# Fitting a nanobody to the helical face of a DUF1828 protein

The site on this bacterial DUF1828 domain-containing protein poses a problem of mixed chemistry. Its helices display leucines and isoleucines among polar and charged side chains, so a binder has to cover greasy surface without stranding groups that would rather stay in water.

Target sequence: MLTQQKYHGWVITLIPEHSGYLFECSFDEAQIKISDRNIYPTATQALKAAYRKADLEAAGLALIRFLNEIYGRCYYLTSNDHIALTSSILEFLK

Starting nanobody (VHH): QVQLVESGGGMVQPGGSLRLSCAASGFDFSYSYMSWVRRAPGKGPEWVSDIIPRFNLKWYADSVKGRFTISRDNAKNTLYLQMNSLKPEDTALYYCARYVYEGGELYSHWGQGTQVTVSS

Structure prediction before any mutation:
């Protein structure tokens, strides 16, 4: 049984595996799909992990948008700083 | 092994259009910070546009706003640059670049570039 659930604009799908469940979060008509690639022993554990991953993606996007907003208005934030901070957020989200 | 391969350059008259492509491999394309950068003859590199493919977040240099559009296809690991209303000052070697911050340092990877020539 594939269970799909909406969560803050995401669609979360639980995918049964031999030893548990994988999750997949999708956005924008499945143009964006994410998973942490872990197999969880229960559907409840997989769903909780899916919520956390979706929340982290949303938080990362908000931080990146904030950095873009202040970059042109903050004299001391160099282009190198902007790229490095944004890249660090992206590496964390992987 | 990170690879970035630009294509789609050529010669075009002022007012014309070209579409550049950048085929990427060897890294997580969607979670990357990527850009188009150009180098005109005898000049240093000039930033053109940034994109974060994951979120389709895009930024443009003032000199190209309204004329150039950056886009991507996450399934094909490919960036695009649609260049409209081309001017002679757009003549340059166009590079696709990818940035990663690791171990406290910012690294960049570049393709070979594709030549765009705008002349009457």
């Amino acid at each position: 049984m594939l269970t799909q659930q909406k969560y803050h604009g995401w669609v979360i799908t639980l995918i049964p595996e031999h030893s548990g469940y994988l999750f997949e979060c999708s956005f924008d008509e499945a143009q964006i799909k994410i998973s942490d690639r872990n197999i969880y022993p229960t559907a409840t554990q997989a769903l909780k992990a899916a919520y956390r991953k979706a929340d982290l993606e949303a938080a990362g996007l908000a931080l990146i948008r904030f950095l873009n907003e202040i970059y042109g208005r903050c004299y001391y934030l160099t282009s190198n700083d902007h790229i490095a901070l944004t890249s660090s957020i992206l590496e964390f989200l992987k | 092994q990170v690879q970035l391969v630009e294509s789609g350059g050529g010669m075009v008259q002022p007012g014309g259009s070209l579409r550049l492509s950048c085929a990427a491999s060897g890294f997580d394309f969607s979670y990357s910070y990527m850009s188009w950068v150009r180098r005109a003859p005898g000049k240093g590199p000039e930033w053109v546009s940034d994109i974060i493919p994951r979120f389709n977040l895009k930024w443009y240099a003032d000199s190209v706003k309204g004329r150039f559009t950056i886009s991507r296809d996450n399934a094909k690991n490919t960036l695009y640059l649609q260049m409209n209303s081309l001017k002679p000052e757009d003549t340059a070697l166009y590079y696709c670049a990818r940035y990663v911050y690791e171990g406290g340092e910012l690294y960049s990877h570049w393709g070979q570039g594709t030549q765009v020539t705008v002349s009457s």

All structures and binding effects described here are computed, and none has been measured. Residues are numbered sequentially along each chain, not by an antibody scheme. Each round modifies the parent sequence, meaning the best design so far.

## Round 1: Y31D

Y31D yields a binder predicted to grip the target about as firmly as the parent sequence. In CDR1, Tyr31 hydrogen-bonds to target Glu57 and lies against Leu90, Leu93 and Lys94. Aspartate trades all this for a salt bridge to Lys94, apparently an even exchange, and is not kept.

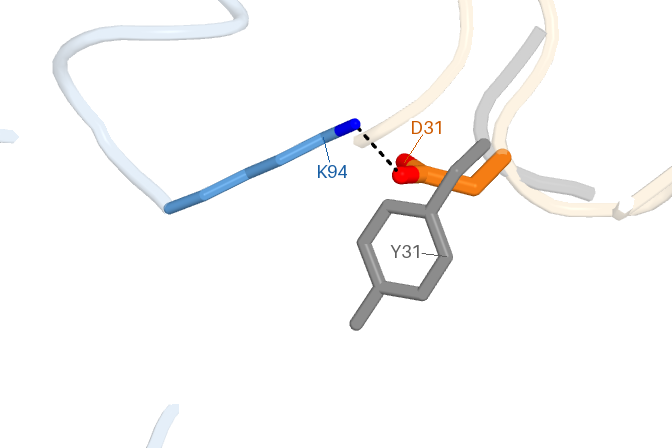
Y31D near target Lys94, with the old binder laid onto the new pose, the old side chain gray, the new one orange and target residues blue. Each close-up shows one of several predicted models, with close polar atoms joined by dashes; the description keeps to bonds found in a majority of the models.

## Round 2: V100K

Introduced into this binder, V100K is a large setback for predicted binding. Val100 in CDR3 only grazes target Ser87, and the lysine variant cannot be placed reliably on the target. The contacts do not explain the loss, though a long, charged side chain may disturb the loop. Valine stays.

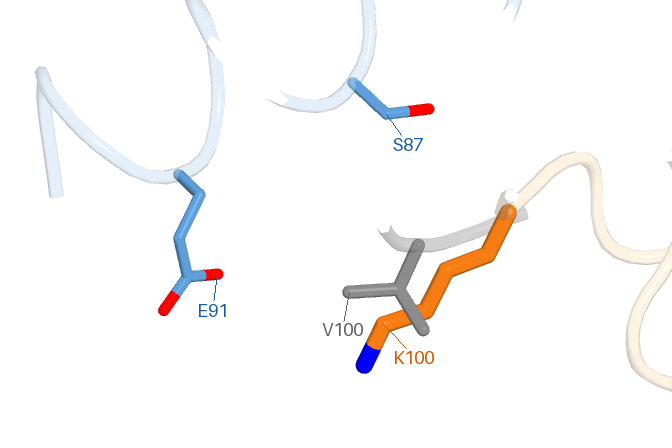
V100K with target Ser87 and Glu91.

## Round 3: Y31V

Benchmarked against the parent sequence, the Y31V variant ranks higher for predicted binding. Valine gives up the tyrosine's contacts and rests on target Ile32. Binder Tyr33 gains target Ser87 and Leu90, and binder Arg54 also reaches Leu90, while packing on target Lys94, Ile64 and Ala84 is lost elsewhere. The smaller residue may let the nanobody settle differently, and Y31V is carried forward.

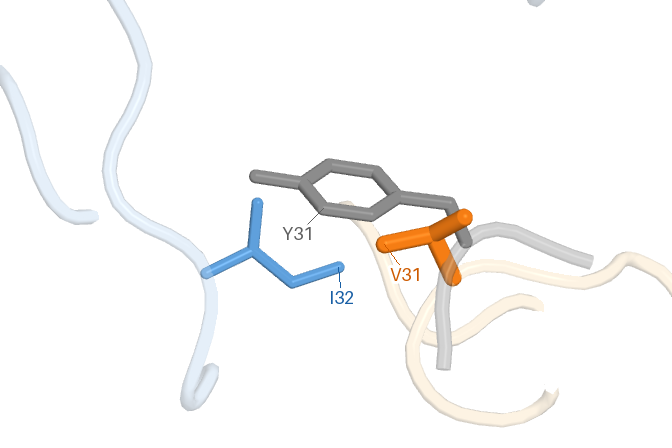
Y31V beside target Ile32, with the old binder laid onto the new pose.

## Round 4: R54H

With R54H, predicted binding drops sharply. Arg54 in CDR2 forms a salt bridge with target Glu57 and leans on Ile34, Leu90 and Leu93. The histidine variant has no trustworthy pose, but a shorter, mostly neutral side chain probably cannot replace that ion pair. Arginine stays.

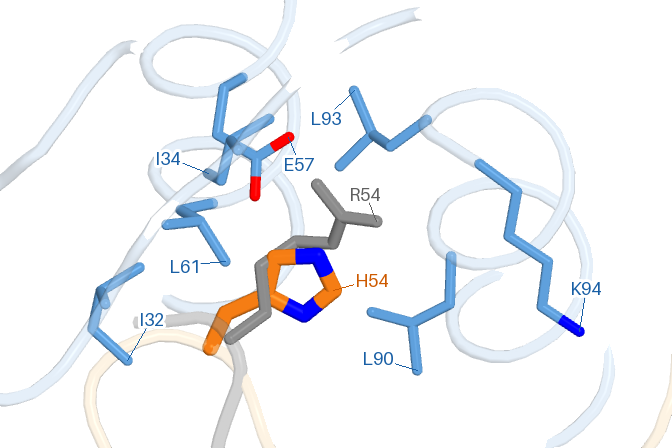
R54H amid target residues including Ile34, Glu57, Leu90 and Leu93.

## Round 5: V31D + Y99H

Think of V31D + Y99H as an upgrade to predicted binding. Binder Asp31 touches target Ile32 as valine did, and His99 in CDR3 takes over the tyrosine's contact with target Ile83. Binder Arg54 loses target Leu90. Nothing here explains the gain, and neither substitution can take sole credit, although aspartate alone was neutral against the starting design. Both enter the parent sequence.

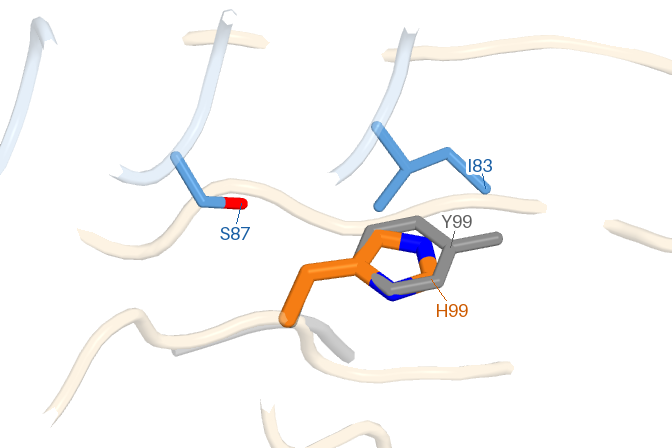
Y99H with target Ile83 and Ser87.

## Round 6: R54F + L57D

R54F + L57D is strongly unfavorable for modelled binding. Phenylalanine finds no lasting contact, giving up the arginine's salt bridge to target Glu57 and its hydrogen bond to the Leu93 backbone. Nearby in CDR2, position 57 swaps packing on target Leu61 for a salt bridge to Arg65, and binder Phe55 loses target Ile64 and Leu93. Removing the arginine is a plausible cause, but the aspartate may contribute. The pair is dropped.

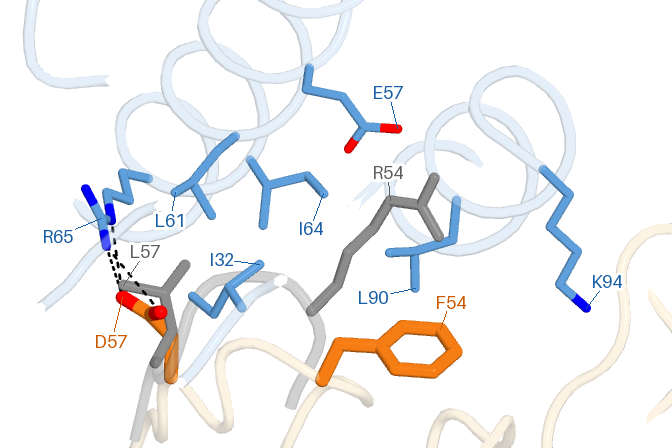
R54F + L57D with target residues including Glu57, Leu61, Ile64 and Arg65.

## Round 7: F55W + H99F

F55W + H99F yields a binder expected to hold on about as firmly as the parent sequence. Trp55 in CDR2 keeps the phenylalanine's place against target Leu61, Ile64, Leu90 and Leu93, exchanges Trp10 for Phe27 and Gly60, and hydrogen-bonds to Glu57. Binder Phe99 still meets target Ile83. Binder Trp47 and Ile52 gain packing while Arg54 lets go of target Leu93, so gains and losses may cancel. Neither substitution is kept.

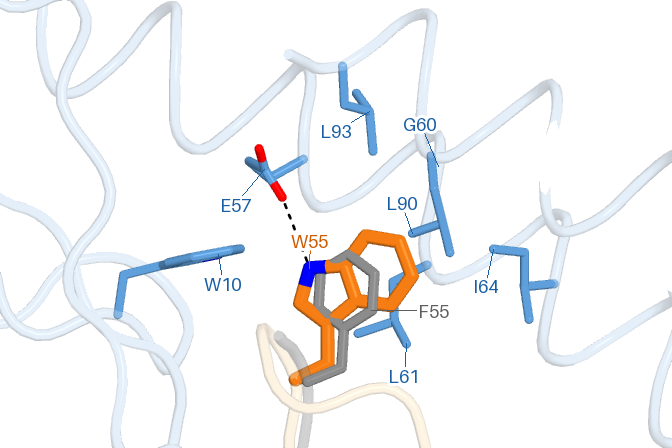
F55W among target residues including Trp10, Glu57, Leu61, Ile64 and Leu93.

## Round 8: Y33N

In this binder, Y33N is a major setback for computed binding. Tyr33 in CDR1 spans target Ile83, Thr86, Ser87 and Leu90, along one face of a helix. Asparagine merely brushes Ser87 and Leu90, and the binder's contacts with target loop residues Ala30, Ile32 and Ile34 also go. A small amide probably cannot cover the surface that a ring does, and new contacts elsewhere do not compensate. Tyrosine stays.

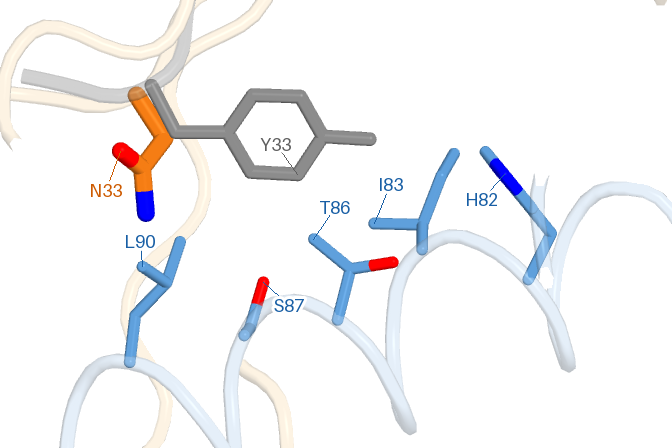
Y33N against target His82, Ile83, Thr86, Ser87 and Leu90.

## Round 9: Y107E

Set against the parent sequence, the Y107E variant ranks higher for predicted binding. Neither residue at this CDR3 position holds a contact with the target. Elsewhere, framework Trp47 gains target Ser79 and Ile83, and binder Ile52 gains target Ile64, while binder Leu57 and Trp59 lose target Leu61 and Ile64, respectively. The benefit is presumably indirect, through loop shape or overall charge. Y107E is carried forward.

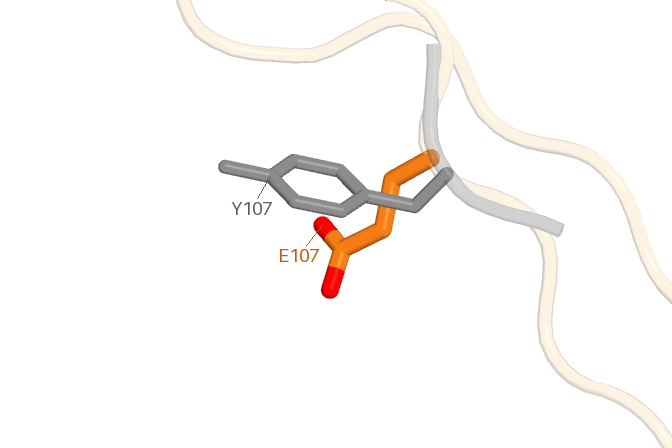
Y107E, with no target residue close enough to draw.

## Round 10: Y33F

With Y33F, predicted binding stays about where it was. Phenylalanine covers target Ile83, Thr86, Ser87 and Leu90 just as tyrosine does. Taken with the asparagine result, this suggests that the ring matters and the hydroxyl is dispensable. The parent sequence keeps Tyr33.

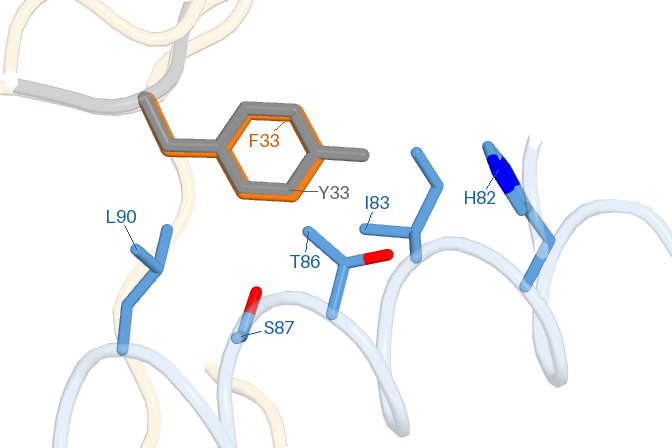
Y33F against target His82, Ile83, Thr86, Ser87 and Leu90.

## Round 11: E102R

Think of E102R as a neutral substitution for modelled binding. Neither glutamate nor arginine engages the target steadily from this CDR3 position, which probably explains why reversing the charge matters so little. Glutamate stays.

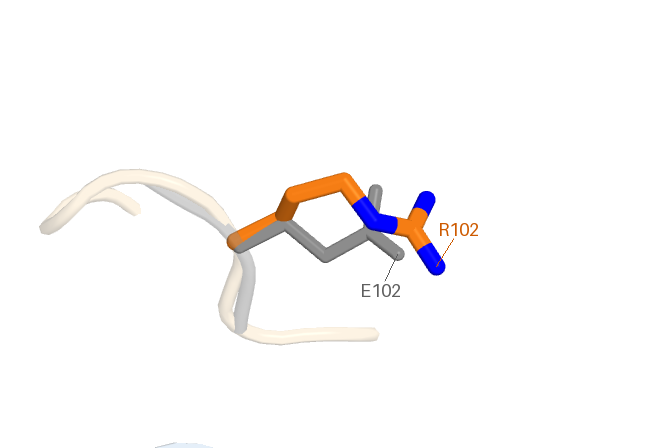
E102R, with no target residue near enough to show.

## Round 12: L57I

L57I is essentially neutral for predicted binding. Binder Leu57 now only skims target Leu61, Ile64 and Asn68. Isoleucine sits more closely on Leu61, but binder Ile52 loses target Ile64, perhaps offsetting the gain. It is not adopted.

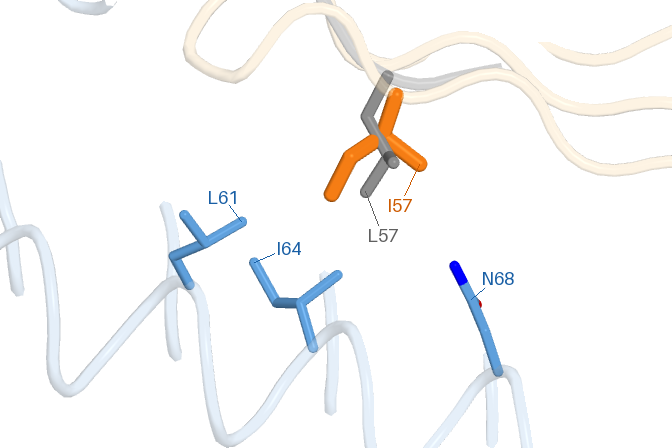
L57I with target Leu61, Ile64 and Asn68.

## Round 13: V100T

V100T yields a binder computed to grip about as firmly as the parent sequence. Threonine grazes target Ser87 as valine does, and binder Tyr101 picks up target Ala84. Unlike lysine, threonine keeps valine's compact, branched shape, which may be what the loop needs. Valine is retained.

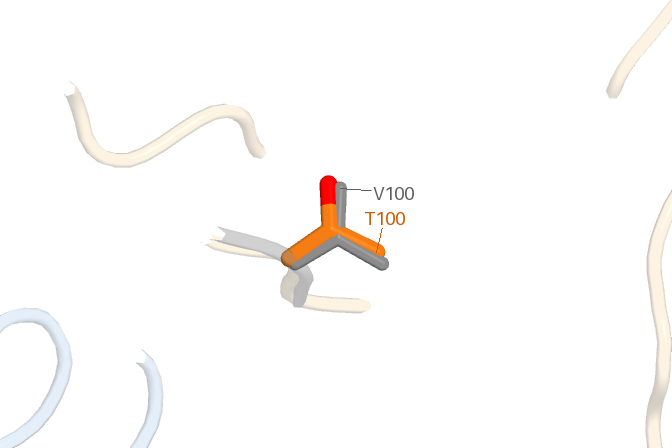
V100T, with no target residue close enough to draw.

## Round 14: L57V

Introduced into this binder, L57V is a neutral change for predicted binding. Valine makes the same glancing approach to target Leu61, Ile64 and Asn68, so leucine's extra carbon seems to add little. The parent sequence is unchanged.

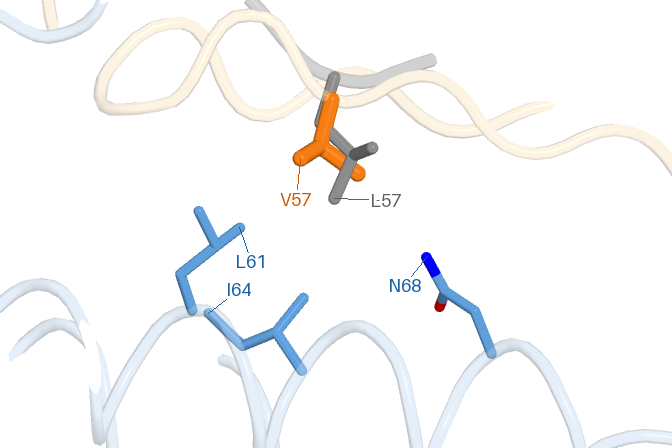
L57V with target Leu61, Ile64 and Asn68.

## Round 15: S30G

Benchmarked against the parent sequence, the S30G variant ranks about equally for computed binding. Both residues sit at the fringe of target Ile32, suggesting that this CDR1 side chain contributes little. Serine stays.

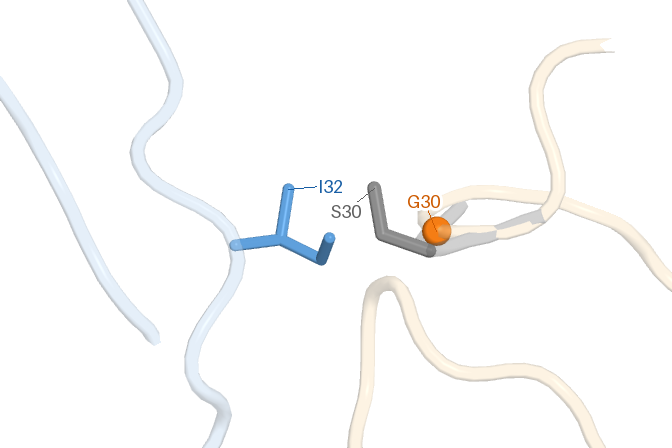
S30G beside target Ile32.

## Round 16: R54L

With R54L, predicted binding falls steeply. Leucine nestles against target Gly60, Leu61, Ile64 and Leu93, but forms neither the Glu57 salt bridge nor the Leu93 backbone hydrogen bond. Binder Phe55 loses target Ile64 and Leu93 and meets Ile32 instead. Leucine thus seems to compete for its neighbor's patch while sacrificing arginine's polar bonds, and it is discarded.

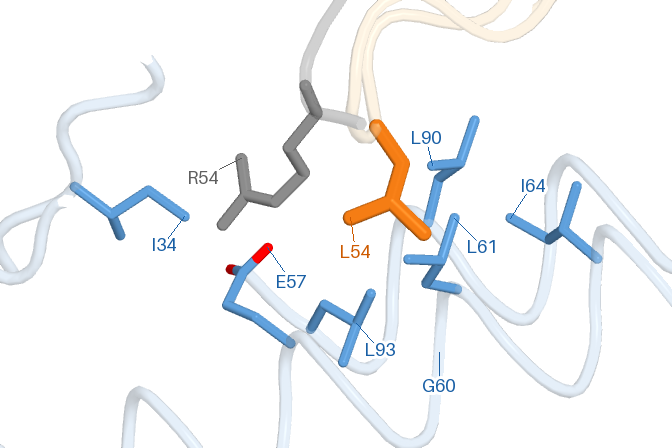
R54L among target residues including Glu57, Gly60, Leu61, Ile64 and Leu93.

## The final design: Y31D + Y99H + Y107E

The best design is the one made in round 9. It ranks far above the start for predicted binding, with moderate confidence in the modelled interface.

Final sequence: QVQLVESGGGMVQPGGSLRLSCAASGFDFSDSYMSWVRRAPGKGPEWVSDIIPRFNLKWYADSVKGRFTISRDNAKNTLYLQMNSLKPEDTALYYCARHVYEGGELESHWGQGTQVTVSS

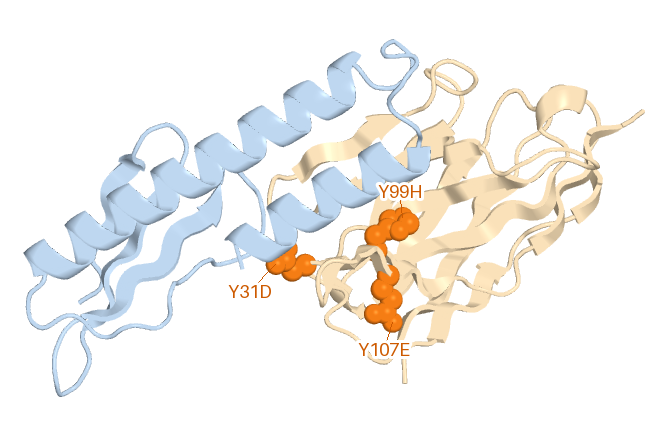
The final complex, with the target pale blue, the binder pale orange and the side chains of Y31D + Y99H + Y107E as orange spheres.

## What this target wants from a binder

The predictions favor a hydrophobic interface with a charged anchor. Binder position 54 wants arginine, pairing with target Glu57 and reaching the Leu93 backbone. Binder position 33 wants an aromatic ring along the target helix from Ile83 to Leu90. Binder Phe55 covers target Leu61, Ile64 and Leu93, and tryptophan is tolerated there, at least alongside H99F.

Around that core, the predictions favor binder Asp31 together with His99, plus Glu107, although direct contacts do not account for these gains. Binder positions 30 and 102 tolerate the changes tried, and position 57 accepts leucine, isoleucine or valine.

The predictions argue against replacing Arg54 with histidine or a hydrophobe, shrinking position 33 to a small polar residue, or putting lysine at position 100, where compact, branched side chains fare better.